Side-chain swaps in a minibinder against DinB

Our target is the protein DinB from Bacillus subtilis.

Target sequence: MSDFAFKLYEYNVWANQQIFNRLKELPKEIYHQEIQSVFPSISHVLSHVYLSDLGWIEVFSGKTLSDALALAEQLKEQTEAKEIEEMEDLFLRLSERYILFLQQKEQLNKPLQIQNPSSGIMKTTVSELLPHVVNHGTYHRGNITAMLRQAGYASAPTDYGLYLFMTKTEKA

Starting binder: MSERERELEKEVRELLAFLKFFMPDEDSARAYIEQLREENGGDPEKQALYDAAEAQVRRLFRGS

Folding the sequences together gives this model.
């Protein structure tokens, strides 16, 4: 279970890197271009994903969801203003923090309580909730693919199955 | 500010934080709030909470 959650997060890092590699191949103007979609631009999607992932590692480290929201609010404008290479660096540094945290097996098994004032308390673990971070990333990579298509460009392949094939294939 | 008003503001922040981290976008957050309204239809304090949270959902996801 915990080894699978860690592997799944490593996939998420690879998948995000495929998006950044593709964006660096395209005209720089595409990153901030206004596109009629669930978010106003690709930069807003990636800023949302970055701040969500940052909030989750804060929560995994013992902060509340309210603390994570406050941090996201504080950083929103400066994050949305970043260019592609700066965002790539932010994602890389965040992934390094995740990897160091997740390598500590005790952290993966640490109990969490997540509160919804209308519905009560969910009791879970970091390892059980970590797939949510990955699924959220996958959801928004789909948004980016559709937005790139609207702008006239193909995205990059980011499928988990492709990742497994590429990383587990033995060369003769 | 009254104790009840402070409690509502705290609950609004907690609900917005839940929406930010568990819902992928504005449409999903609005759909979830509607589900909560239906589940708690007989509780006017909960409806006030949902009204206050819903007023902030667009800002929560789309920026300004």

Every structure and binding effect here is computed, not measured.

In round one, glutamate in place of the binder's Gly63 is predicted to leave binding about where it is. This loop glycine only grazes the target's Lys76. Glutamate forms a salt bridge with it but also approaches the target's Glu80, so attraction and repulsion may cancel. The starting design remains the running best.

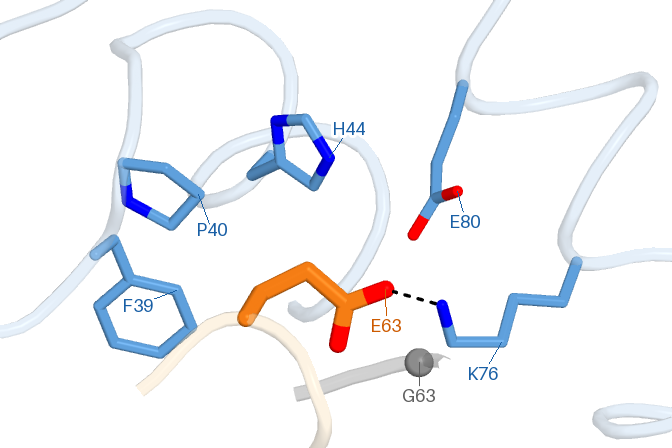
Glutamate (orange) in place of Gly63 (gray, overlaid on the new pose), with target residues in blue, including Lys76 and Glu80. Dashes in these pictures mark polar contacts in a single prediction; the text counts only contacts that most of the models share.

Round two puts histidine in place of Phe18 and lysine in place of Arg62, and the prediction is essentially unchanged. Histidine, in the first helix, adds a hydrogen bond to the target's Asn116. Lysine, in the third, trades hydrogen bonds to the target's backbone for bonds to its His44 and Glu80, perhaps an even exchange. Neither is kept.

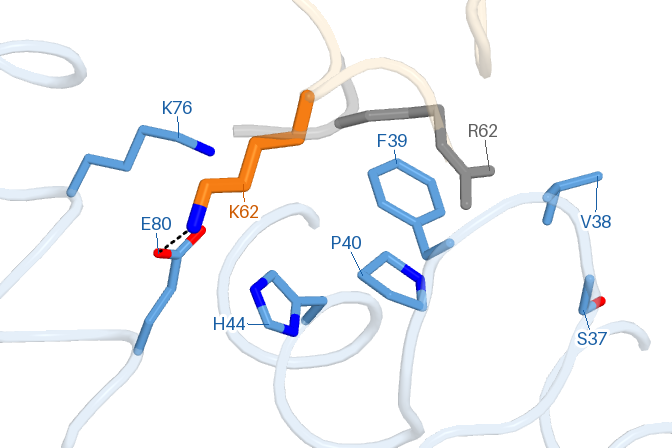
Lysine in place of Arg62, with target Ser37, Val38, His44 and Glu80.

Next, leucine in place of Phe21 is predicted to be neutral. This first-helix ring nestles among the target's Ser52, Gly55, Trp56, Leu65, Ala68 and Leu69. Of those, leucine retains Trp56 and Leu65, which apparently provide enough hydrophobic contact. Phenylalanine stays.

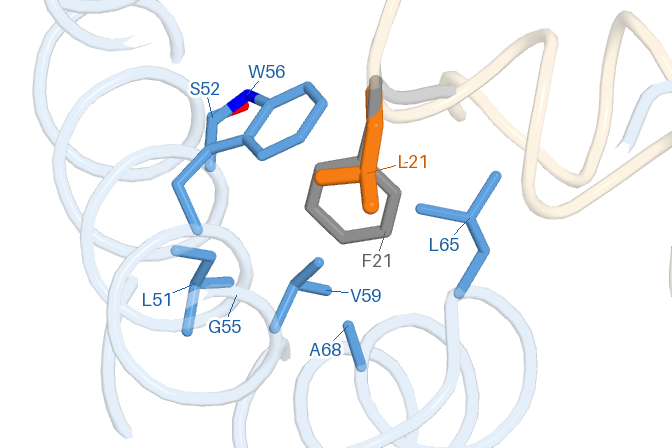
Leucine in place of Phe21, with target Trp56, Leu65 and Ala68.

With tryptophan in place of Leu15 and methionine in place of Lys46, binding is expected to stay about the same. Both face the target loop carrying Pro117 and Ser118. Tryptophan spans those residues, but methionine cannot make lysine's hydrogen bond to the loop's backbone, and other contacts there fall away. We keep neither.

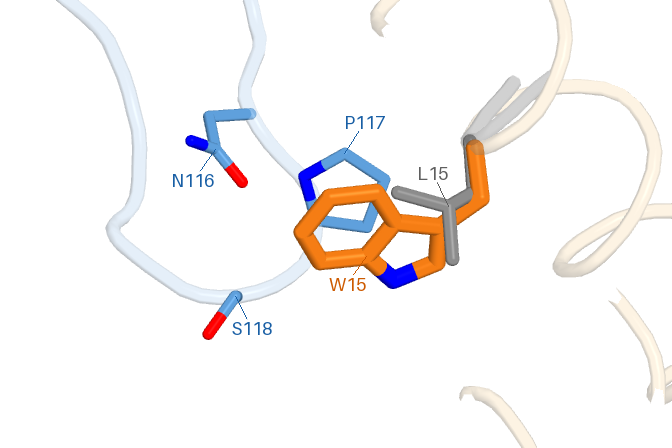
Tryptophan in place of Leu15, with target Asn116, Pro117 and Ser118.

What happens with tryptophan in place of Phe21 and serine in place of Arg62? Predicted binding drops sharply. Tryptophan loses contact with the target's Trp56 and His132, serine makes no lasting contact, and the binder shifts. The larger ring may fit poorly, though the pair doesn't let us assign blame.

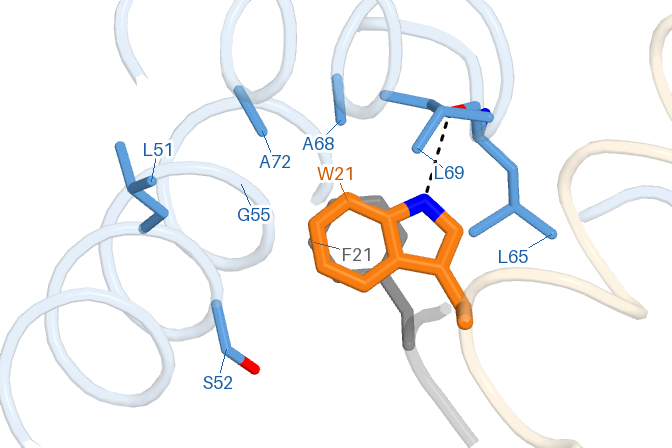
Tryptophan in place of Phe21, with target Ser52, Gly55, Leu65 and Leu69.

Phenylalanine in place of Ala17 is worth a look, because it impairs predicted binding. This first-helix alanine lies against the target's Leu65 and Leu69. The ring reaches the target's Trp56 and Val59, but the binder's Phe21 loses some of its own contacts, suggesting that the two rings compete for room. Alanine stays.

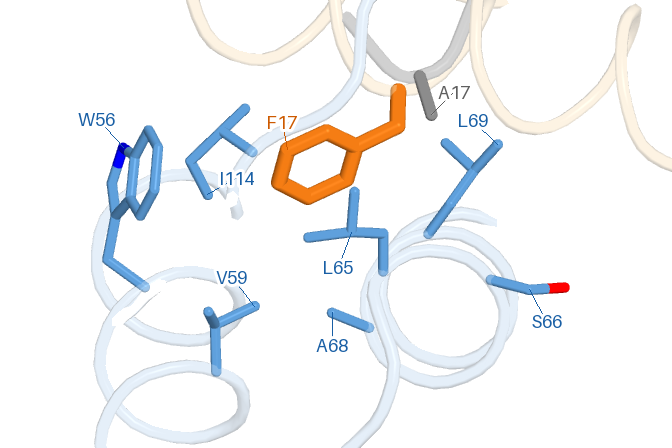
Phenylalanine in place of Ala17, with target Trp56, Val59 and Leu65.

For aspartate in place of Glu14 and alanine in place of Leu36, the computed result is level with the running best. Aspartate still meets the target's Pro117, while alanine, in the second helix, hardly reaches its Ser118. Neither longer side chain seems essential, but both remain.

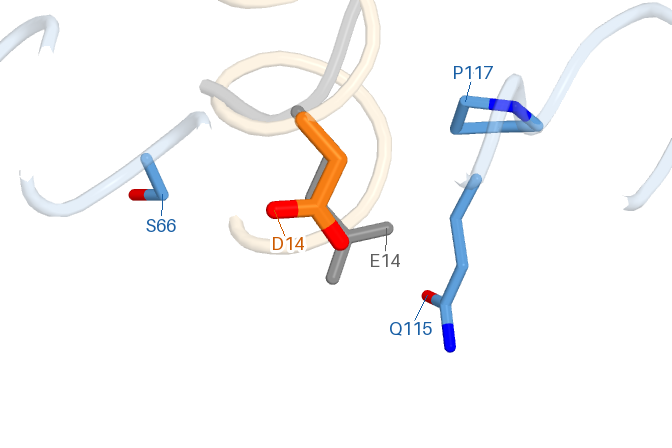
Aspartate in place of Glu14, with target Ser66, Gln115 and Pro117.

In round eight, alanine in place of Glu9 and valine in place of Ala53 are predicted to be neutral together. Neither position consistently touches the target before or after, which fits the result. Neither swap carries forward.

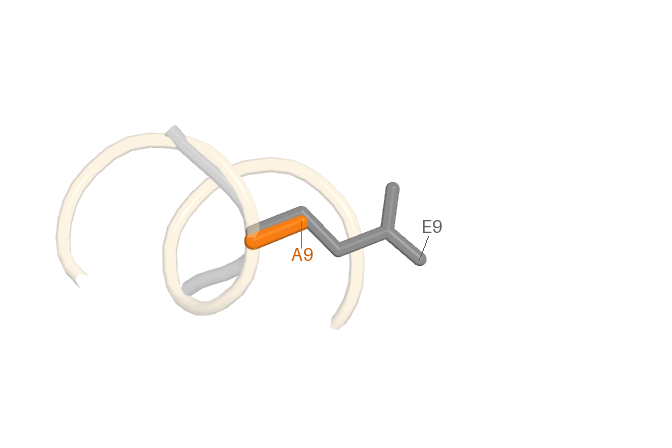
Alanine in place of Glu9, with no target residue near enough to draw.

If we put lysine in place of Glu11, binding is expected to weaken greatly. This first-helix glutamate rests against the target's Pro117, and with lysine the binder can no longer be placed reliably. Reversing the charge may upset the local electrostatics, but the proline contact doesn't explain so large a loss.

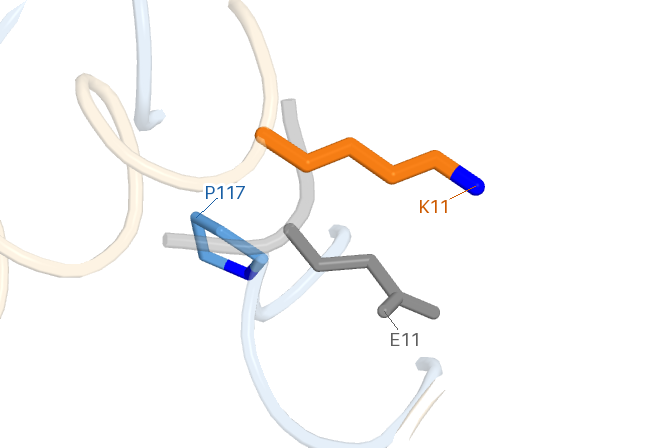
Lysine in place of Glu11, with target Pro117.

With tyrosine in place of both Arg13 and Phe22, predicted binding goes down. Both sit in the first helix. Position 13 gives up a salt bridge to the target's Glu73, while position 22 leaves the target's Ile114 and brings a hydroxyl into hydrophobic surroundings. Burying that polar group could be costly, though the swaps aren't separated here.

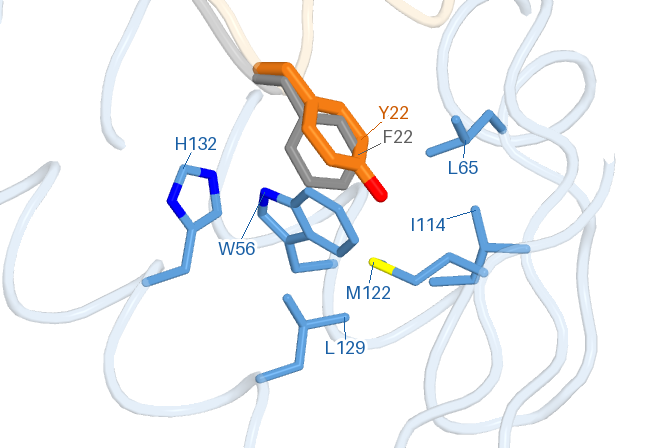
Tyrosine in place of Phe22, with target Trp56, Leu65, Ile114 and Met122.

Now consider isoleucine in place of Ala17 and glutamine in place of Pro24, which together severely impair modelled binding. No dependable arrangement remains to inspect. Branched isoleucine may crowd the target's leucines, and losing proline may loosen a binder loop whose backbone bonds to the target's His48 and His140.

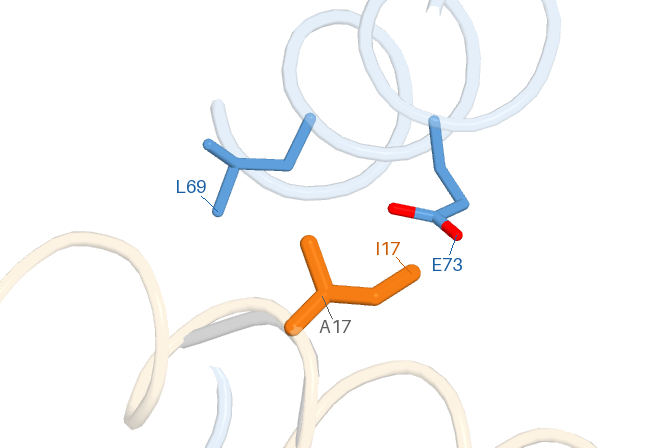
Isoleucine in place of Ala17, with the old binder overlaid on the new pose beside target Leu69 and Glu73.

Round twelve has methionine in place of Arg13 and tyrosine in place of Ala17, and the prediction is far weaker than the running best, still our starting design. Again the binder's placement is uncertain. Crowding at position 17 would fit all three larger residues tried there, although methionine may contribute.

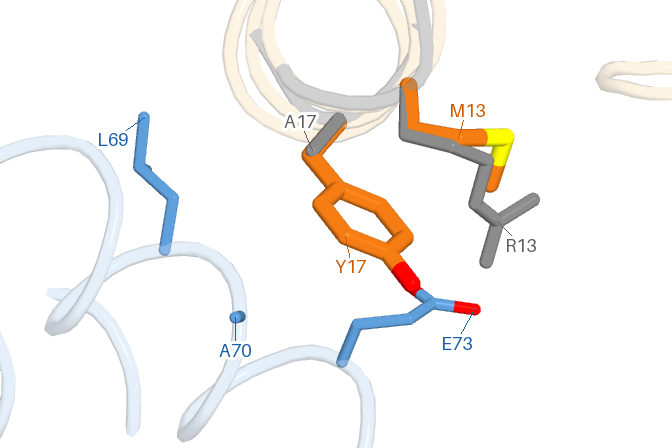
Tyrosine in place of Ala17 and methionine in place of Arg13, with the old binder overlaid on the new pose beside target Leu69, Ala70 and Glu73.

Applied together, leucine in place of Glu14 and tryptophan in place of Pro24 are predicted to be neutral. Leucine maintains contact with the target's Pro117. Tryptophan preserves the backbone hydrogen bonds to the target's His48 and His140 and also touches its Asn135 and His136. Proline thus seems replaceable when those bonds survive. Neither swap is adopted.

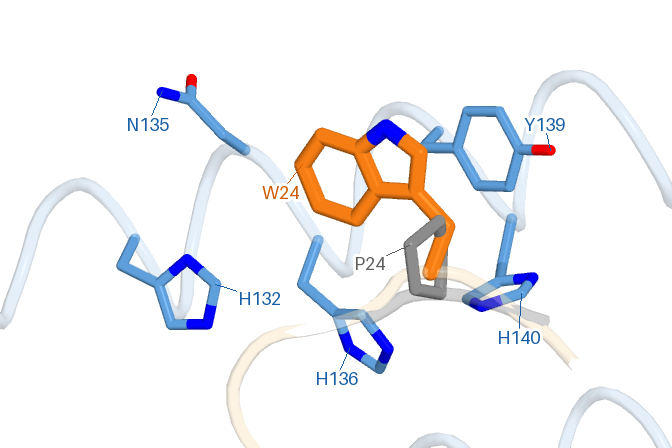
Tryptophan in place of Pro24, with target Asn135, His136, Tyr139 and His140.

If we introduce glutamate in place of Arg13 and methionine in place of Phe22, binding is expected to improve. Position 13 now touches the target's Ser66, and the binder's Arg59 takes over the salt bridge to the target's Glu73. Methionine holds on to the target's Trp56, while the target's Ile114 meets the binder's Phe18. A flexible methionine and a new charge partner may let the helices settle better, but neither swap alone can claim the credit. This pair becomes the running best.

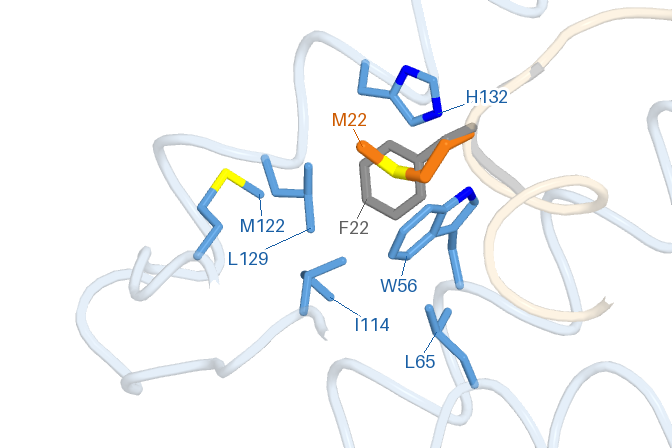
Methionine in place of Phe22, with target Trp56, Ile114 and Met122.

What happens with isoleucine in place of that new Glu13? Predicted binding edges up. Glutamate touches the target's Ser66, whereas isoleucine only brushes it and nearby Leu69, so contacts don't explain the gain. Removing a negative charge in the region of the target's Glu73 might help. Isoleucine carries forward.

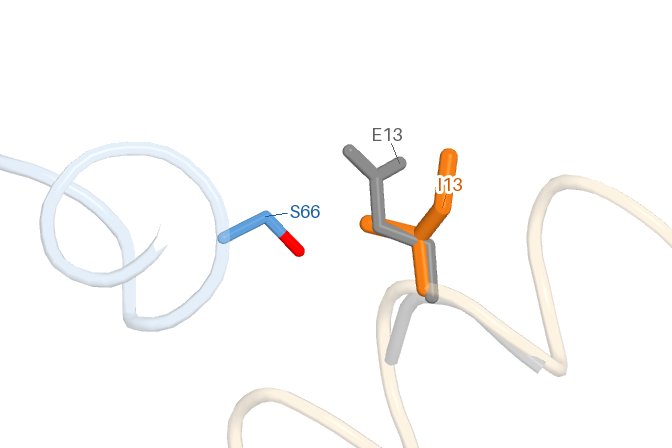
Isoleucine in place of Glu13, with target Ser66.

Tyrosine in place of Lys20 and glutamine in place of Lys46 are worth a look, because they slightly improve predicted binding. On the first helix, lysine touches only the target's Leu69; tyrosine adds the target's Ala72 and His48, hydrogen bonding to the histidine. A ring with a polar tip plausibly suits that mixed surface. On the third helix, glutamine bonds to the target's Ser118, whose backbone lysine holds in the running best, and the binder's Leu49 now meets the target's Pro117. Both swaps stay, their separate shares unknown.

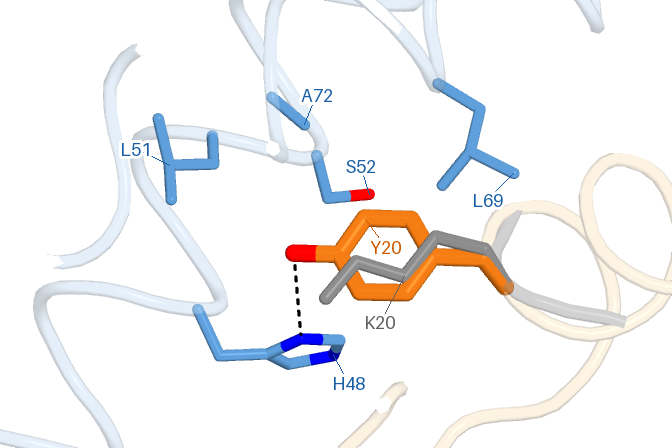
Tyrosine in place of Lys20, with target His48, Leu69 and Ala72.

The best design overall combines Ile13, Tyr20, Met22 and Gln46, and is predicted to bind far better than the start, with a confidently modelled interface.

Final binder: MSERERELEKEVIELLAFLYFMMPDEDSARAYIEQLREENGGDPEQQALYDAAEAQVRRLFRGS

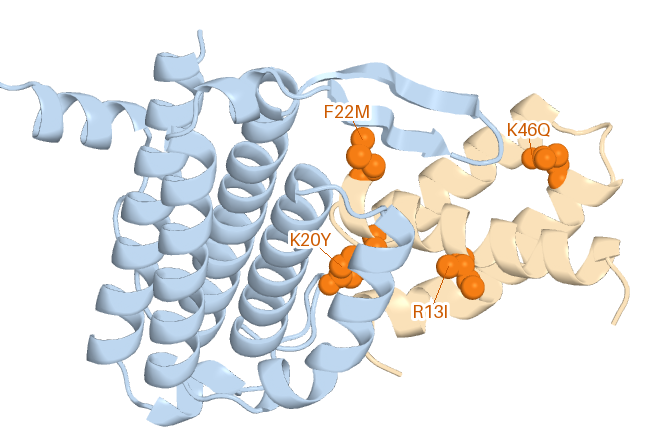
The final complex, with the target pale blue, the binder pale orange and side chains changed from the start as orange spheres.

So what does DinB want? The predictions favor a hydrophobic face on the binder's first helix: small Ala17 against the target's Leu65 and Leu69, phenylalanine or leucine at 21 against its Trp56, and Phe18 beside its Ile114 and Asn116. They slightly prefer isoleucine to glutamate at 13 and, within paired swaps, favor flexible methionine at 22, tyrosine at 20 and glutamine at 46.

Around that face, the favored design keeps polar links: the backbone of binder position 24 to the target's His48 and His140, binder Asp25 to target Tyr139, binder Gln46 and Tyr50 to target Ser118, and binder Arg59 to target Glu73. The predictions argue against bulk at 17 and lysine at 11 and, less certainly because they come in pairs, against tryptophan at 21, tyrosine at 22 and glutamine at 24.